The target is a putative ATP-dependent zinc protease domain-containing protein from Flavobacteriales.

Target sequence: MMKRIIGGSDRIDFPELELENVEARIDSGAKSSSIRASYIKETEKEGKKILRFCLLGNRKKTYYFDQYWTREVKSSNGQTQKRFVVKLRVEIFGHKTLTDFTLARRKEMRYPVLLGRRLLRNRYVVDVSKKNLSYDQKKINKDANSNIIS

Starting minibinder: MKTYRVTFIEDIDEDGNKVFTLYLAIIESSDDGTIIIYQHEIEFSSEEDYEFMKKLYEEWRRKNA

Computed backbone of the complex, before any changes:
């Protein structure tokens, strides 16, 4: 099985969330991926639990997911906290992958998305000297298509 | 707006075993910026069952496109 090379960071897409070119760090030190979220609340629709949240500081879009769970995550000070988890489809190198994302409330993160080992395992080899390999490929493909004369 | 997503996924778990799943989603998007996602995963017990369902779905798509 041949694995594709991914850099230390990239810009990735979330098609169902209508988010493009989101800055992400490839974080092989983390088991789970995470995404910066706010206004996270469990609520109810038609008698069923549903999770509401906003992503990436964009208060103009509100997401509601009917499938979610919780995971205990150890913070930097050694304390355990519960975080909500949802499955999100990400598009990297033109391939869509479904993986778990914990919802992280930290606003001061340099990268709003961290891609963890669950996503990376069996798919990528990480070259920390590179960045934006997926994004650059996407741009090359887009430029080639825009040069087609009809 | 309502979008239906049906995706057949082949993956490899932490132990190196092949995993075959069907991902189903209904995405409801509103002009007010609300996006509601209803999703479900079905894991197949065998590759044979997965391939059968995938071929059946693809044939249905062709006839109803």
């Amino acid at each position: 099985m041949m694995k594709r090379i991914i850099g230390g960071s990239d810009r990735i897409d979330f098609p169902e969330l209508e988010l493009e070119n989101v800055e992400a760090r490839i974080d092989s030190g983390a088991k789970s991926s995470s995404i910066r979220a706010s206004y996270i609340k469990e609520t109810e629709k038609e008698g069923k639990k549903i999770l509401r949240f906003c992503l990436l500081g964009n208060r103009k879009k509100t997401y509601y997911f009917d499938q979610y769970w919780t995971r205990e995550v150890k913070s930097s000070n050694g304390q355990t906290q519960k975080r909500f988890v949802v499955k999100l489809r990400v598009e990297i190198f033109g391939h869509k992958t479904l993986t778990d994302f914990t919802l992280a409330r930290r606003k001061e993160m340099r990268y709003p998305v961290l891609l963890g080992r669950r996503l990376l395992r069996n798919r990528y080899v990480v070259d920390v000297s590179k960045k934006n390999l997926s994004y650059d490929q996407k741009k090359i493909n887009k430029d080639a298509n825009s040069n087609i004369i009809s | 707006m309502k979008t239906y997503r049906v995706t057949f996924i082949e993956d490899i778990d932490e132990d190196g075993n092949k995993v075959f799943t069907l991902y189903l989603a209904i995405i409801e998007s509103s002009d007010d910026g609300t996006i509601i996602i209803y999703q479900h995963e079905i894991e197949f017990s065998s590759e044979e069952d997965y391939e059968f369902m995938k071929k059946l779905y693809e044939e249905w798509r062709r006839k109803n496109a």

All structures and binding effects described here come from computation, not measurement.

## Step 1: D11S/E14G

With D11S/E14G in place, predicted binding is weaker than for the starting design. In the binder's first strand, serine gives up D11's salt bridge to target R123. In the following loop, glycine trades packing against target R121 for a backbone hydrogen bond. Losing acids beside these arginines plausibly hurts.

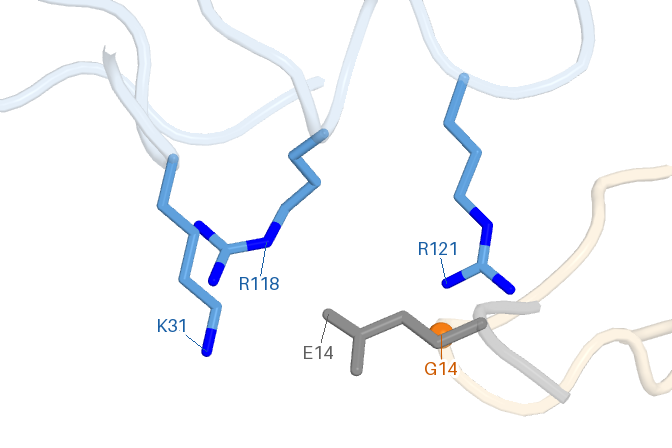
E14G near target K31, R118 and R121, with the old side chain gray, the new one orange and target residues blue. The close-ups each come from a single predicted structure, whose polar contacts are dashed; the text goes by what most predictions agree on, which may be fewer bonds.

## Step 2: T21I/E41D/I42T

One would expect T21I/E41D/I42T to bind more tightly than the start. In the third strand, the shorter D41 keeps the salt bridge to target K87 and adds packing against target L98, which second-strand I21 also grazes. Position 42 makes no lasting contact either way. Elsewhere, the binder's I12 backbone gains a hydrogen bond to target R123. The credit cannot be divided, and all three substitutions enter the parent sequence.

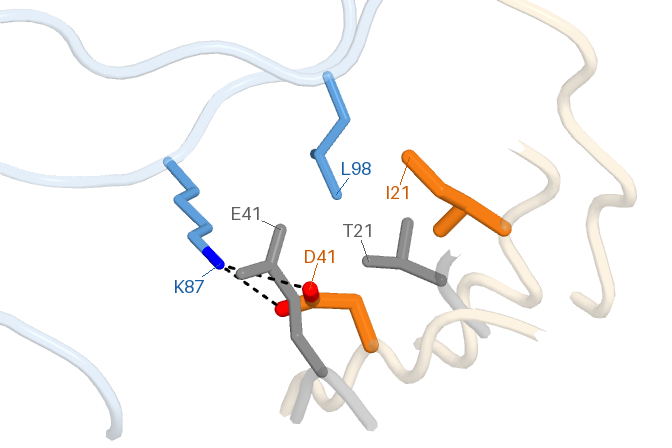
E41D and T21I with target K87 and L98.

## Step 3: T7N/D11L/E14H

Modelled binding after T7N/D11L/E14H is far worse than that of the parent sequence. There, D11 hydrogen-bonds to target H95 and T97 and pairs with R123, while E14 pairs with target R118. Leucine and histidine lose all of this, probably for want of a carboxylate, and the binder shifts. N7 swaps packing on target R89 and K96 for a hydrogen bond to R89.

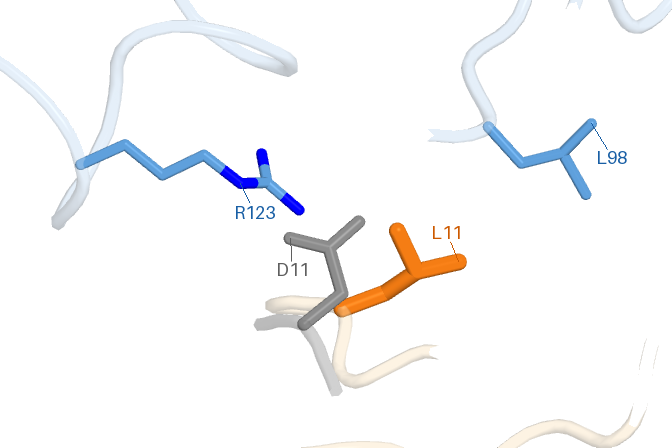
D11L near target L98 and R123, with the old binder laid onto the new pose.

## Step 4: D11E/D15P/G16S

With D11E/D15P/G16S, the binder is predicted to bind much less tightly. Glutamate keeps the charge but none of D11's contacts, so reach may matter too. Positions 15 and 16 lose only a glancing contact with target N122, although proline and the removal of glycine could reshape the turn.

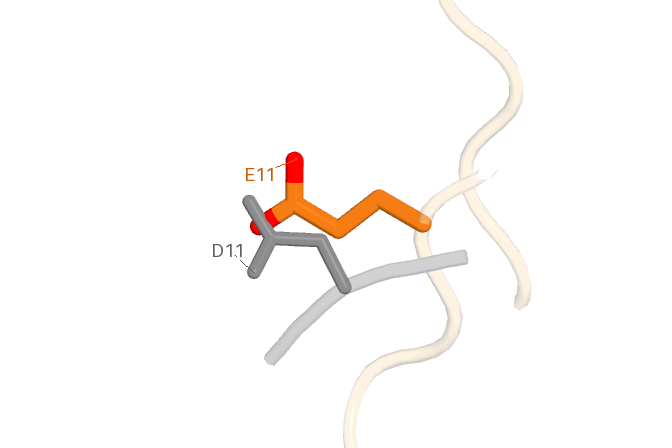
D11E, with the old binder laid onto the new pose and no target residue close enough to draw.

## Step 5: I27L/I37V

For I27L/I37V, computed binding is far lower. L27 still rests against target E16, and third-strand V37 keeps its backbone hydrogen bonds to target Y64 and D66 and its packing on F65. These local contacts do not explain the drop, though farther away the binder's I12 and E14 lose contacts with target R123 and R118.

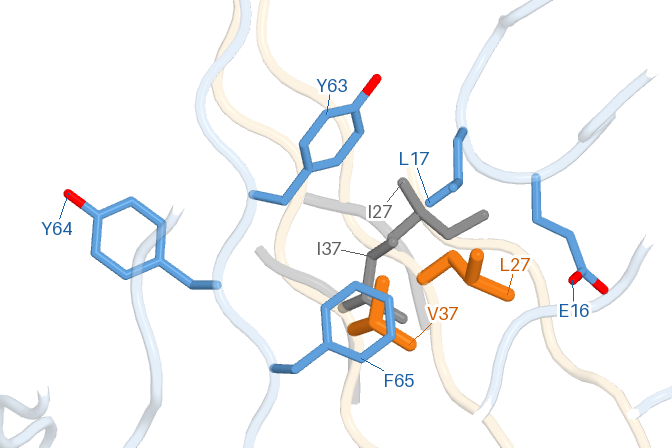
I37V and I27L with target E16, L17 and Y63 to F65.

## Step 6: I37W/Y38K/Q39N

The prediction for I37W/Y38K/Q39N is much poorer binding, with no reliable docking. This stretch normally runs along target Y64 to Q67, with Y38 against D66 and Q39 hydrogen-bonded to the target's K87 backbone. Tryptophan may be too bulky and asparagine too short, but there are no trustworthy new contacts to check.

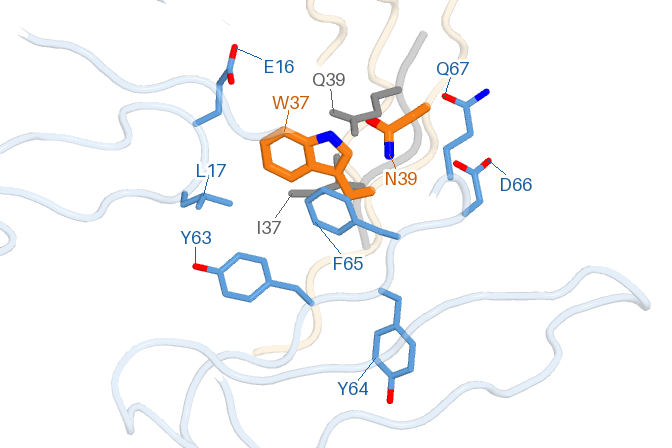
I37W and Q39N with target E16, L17 and Y63 to Q67.

## Step 7: E14D/G16P/Y38Q

With E14D/G16P/Y38Q in place, predicted binding is far weaker than for the parent sequence. Q38 still lies against target D66, but D14 merely brushes target R118 and R121, without the salt bridge. Aspartate may fall short, or P16 may distort the adjoining loop.

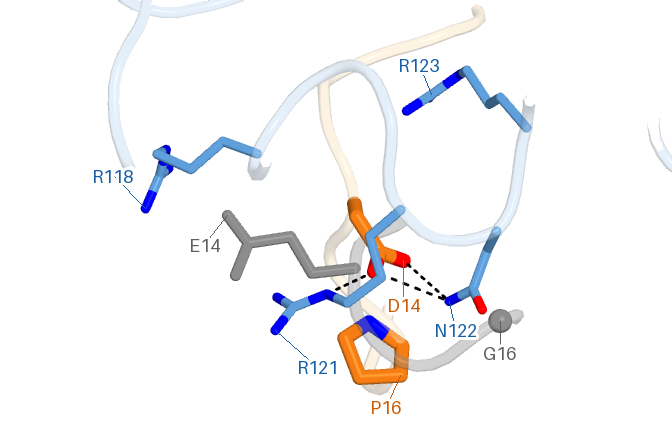
E14D and G16P near target R118 and R121 to R123.

## Step 8: D11G/D15E/D41I

One would expect D11G/D15E/D41I to bind much more weakly, and no dependable complex emerges. Position 15 had little contact to lose, but the other substitutions remove the acids paired with target R123 and K87, a likelier cause.

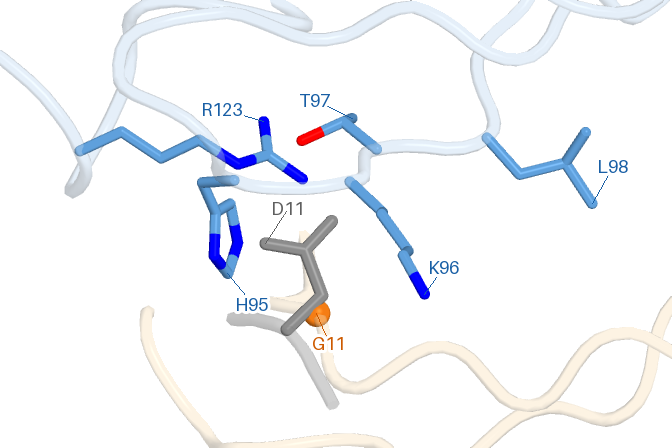
D11G near target H95 to L98 and R123, with the variant laid onto the earlier pose.

## Step 9: Y23E/I37M

Modelled binding after Y23E/I37M is far worse than the parent sequence's. Second-strand Y23 spans target E16, R89 and L98, whereas glutamate reaches only L98, suggesting that the broad ring is useful. M37 preserves the strand pairing, yet the binder shifts and its D11 loses the salt bridge to target R123.

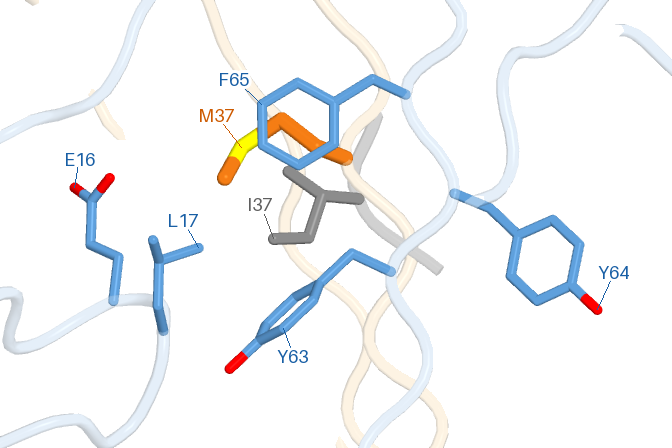
I37M with target E16, L17 and Y63 to F65.

## Step 10: F8M/I35G/I37L

With F8M/I35G/I37L, the binder is predicted to bind less tightly. Glycine loses I35's packing on target K61 and Y63 and its backbone bonds to T62 and Y64. L37 also loses its backbone pairing, and the binder moves. Flexible glycine is a poor strand former, which may contribute. M8 gives up only a faint contact with target K96.

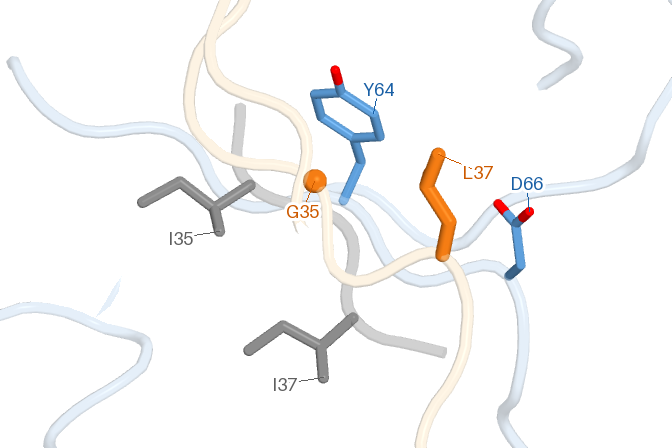
I37L and I35G with target Y64 and D66, the old binder laid onto the new pose.

## Step 11: T7S/I21T/I36T

For T7S/I21T/I36T, computed binding is about steady, and the parent sequence stays. S7 and T36 replace some packing with hydrogen bonds to target R89 and K45, respectively, and T36 still rests on target Y64. Small hydroxyl groups seem acceptable beside these basic residues. Reverting position 21 removes its light touch on target L98, hinting that this contact matters little.

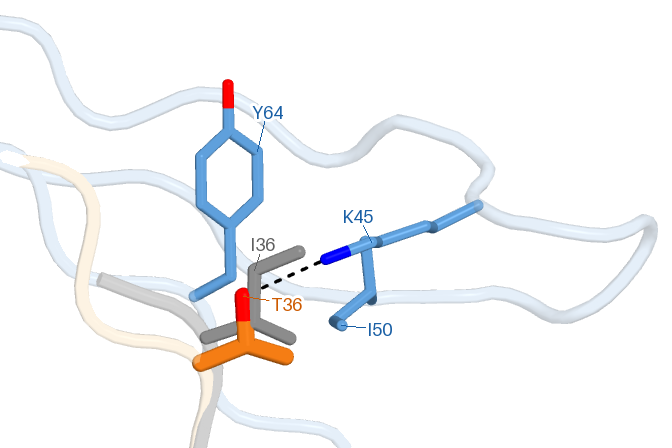
I36T with target K45, I50 and Y64.

## Step 12: I35M/Y38E/Q39E

The prediction for I35M/Y38E/Q39E is much poorer binding, without a credible bound arrangement. Methionine removes a branched side chain from the paired strand, and both glutamates replace residues that contact the acidic target D66. Charge repulsion is a reasonable suspect.

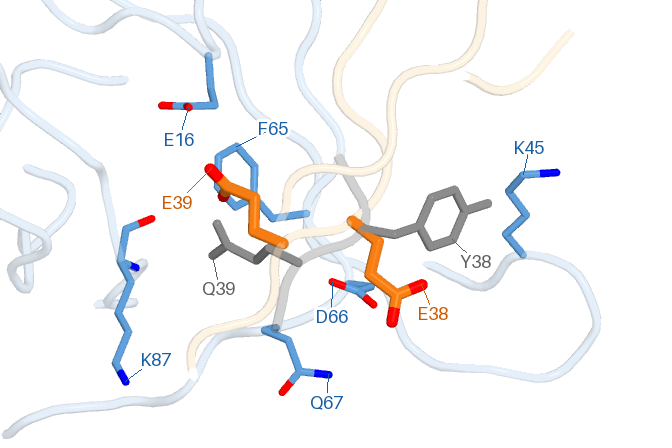
Q39E and Y38E near target K45, F65 to Q67 and K87, with the variant laid onto the earlier pose.

## Step 13: D15Y/Y23K/G33N

With D15Y/Y23K/G33N in place, predicted binding is far weaker. K23 retains only target E16 among the tyrosine's partners, and Y15 finds none. N33 loses glycine's backbone bond to target T62, while the binder's I35 now pairs with target K60, suggesting that the strand has slipped out of register.

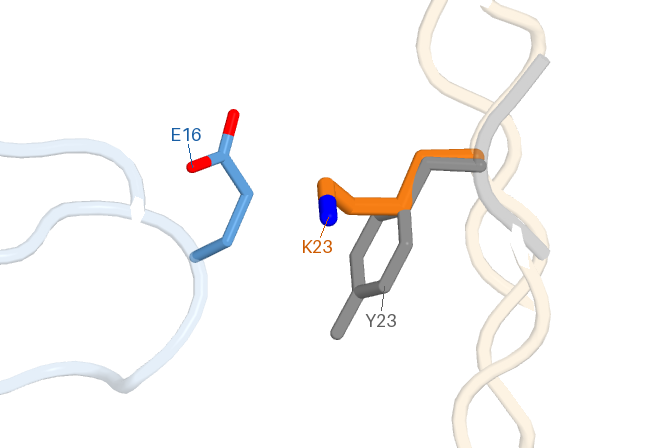
Y23K with target E16, the old binder laid onto the new pose.

## Step 14: T7E/I36T/Q39S

One would expect T7E/I36T/Q39S to bind more weakly than the parent sequence, despite E7's new salt bridge to target R89. T36 behaves as in step 11. S39 hydrogen-bonds to target D66 and Q67 but loses target F65 and the K87 backbone. Lost packing at binder positions 7 and 39 may outweigh the new charge pair.

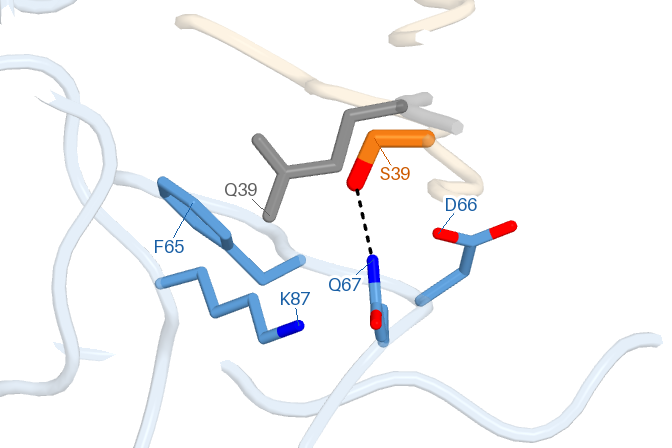
Q39S with target F65 to Q67 and K87.

## Step 15: T7V/I35V

Modelled binding after T7V/I35V is better than that of the parent sequence. V7 packs on target R89 and K96 as threonine did, and V35 keeps isoleucine's packing on target K61 and Y63 and its backbone pairing. The unchanged contacts do not explain the gain, though valine favors strands and may suit the aliphatic stems of arginine and lysine. Both substitutions are carried forward.

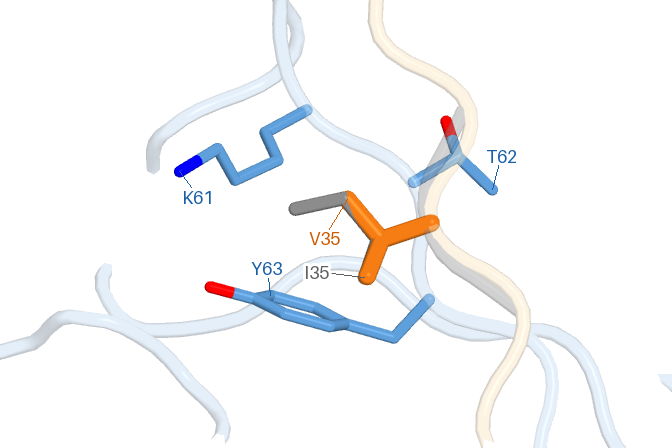
I35V with target K61, T62 and Y63.

## Step 16: E14K/I37V

With E14K/I37V, the binder is predicted to bind much less tightly than the new parent sequence, and cannot be placed reliably. Lysine puts a positive charge where E14 paired with target R118, so repulsion is plausible. However, V37, which trims the side chain facing target F65, also featured in the large drop of step 5.

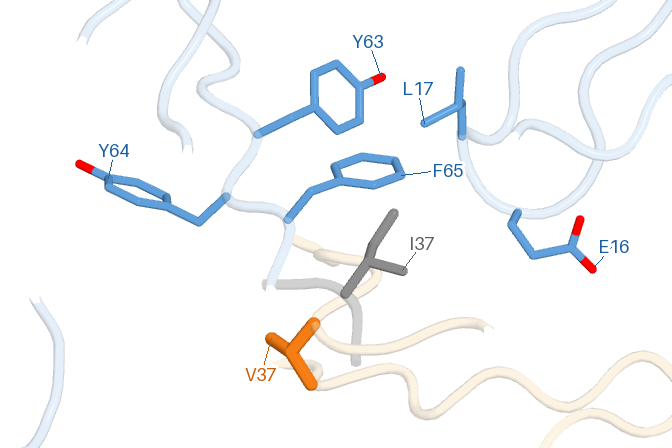
I37V near target E16, L17 and Y63 to F65, with the variant laid onto the earlier pose.

## Step 17: R5A/E10S/Y23T

For R5A/E10S/Y23T, computed binding is far lower, and the binder docks differently. Alanine removes R5's salt bridge to target E16, and S10 loses slight contacts with target H95 and K96. T23 leaves the tyrosine's patch and hydrogen-bonds to target R52. Together, the smaller side chains probably leave too little to hold this face in place.

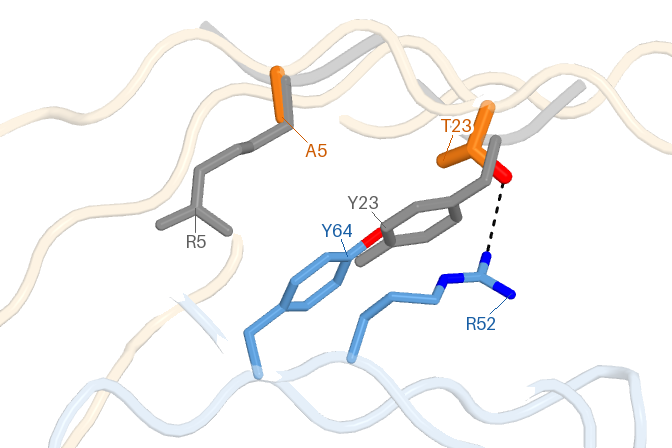
Y23T and R5A with target R52 and Y64, the old binder laid onto the new pose.

## What the target wants

The best design comes from step 15 and carries T7V/T21I/I35V/E41D/I42T. It is predicted to bind far better than the start, with a confidently modelled interface.

Final sequence: MKTYRVVFIEDIDEDGNKVFILYLAIIESSDDGTVIIYQHDTEFSSEEDYEFMKKLYEEWRRKNA

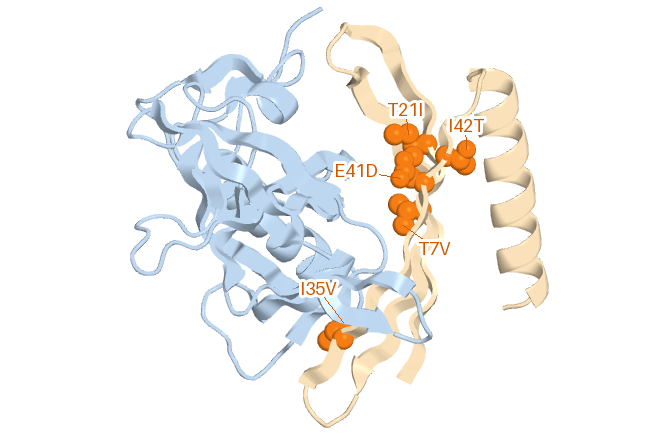
The final complex, with the target pale blue, the binder pale orange and side chains that differ from the start as orange spheres.

Every step combines substitutions, so preferences at single positions are inferences. The predictions favor a binder strand, residues 33 to 39, paired backbone to backbone with target T62 to Q67. It does best with glycine at 33, branched hydrophobic residues in V35 and I37, Y38 against target D66, and Q39 reaching the target's K87 backbone. Position 36 appears to tolerate threonine.

The predictions also favor well-placed charges: binder D11 at target R123, E14 at R118, D41 at K87 and R5 at E16. Between them, the binder's Y23 ring covers target E16, R89 and L98, and compact V7 lies against target R89 and K96.

They argue against removing those charges, altering side-chain length at 11 or 14, putting proline in the neighboring turn, or adding acids beside target D66. Every variant that replaces D11, E14, Y23, I37 or Q39 is predicted to bind less well, even when the substitution looks conservative.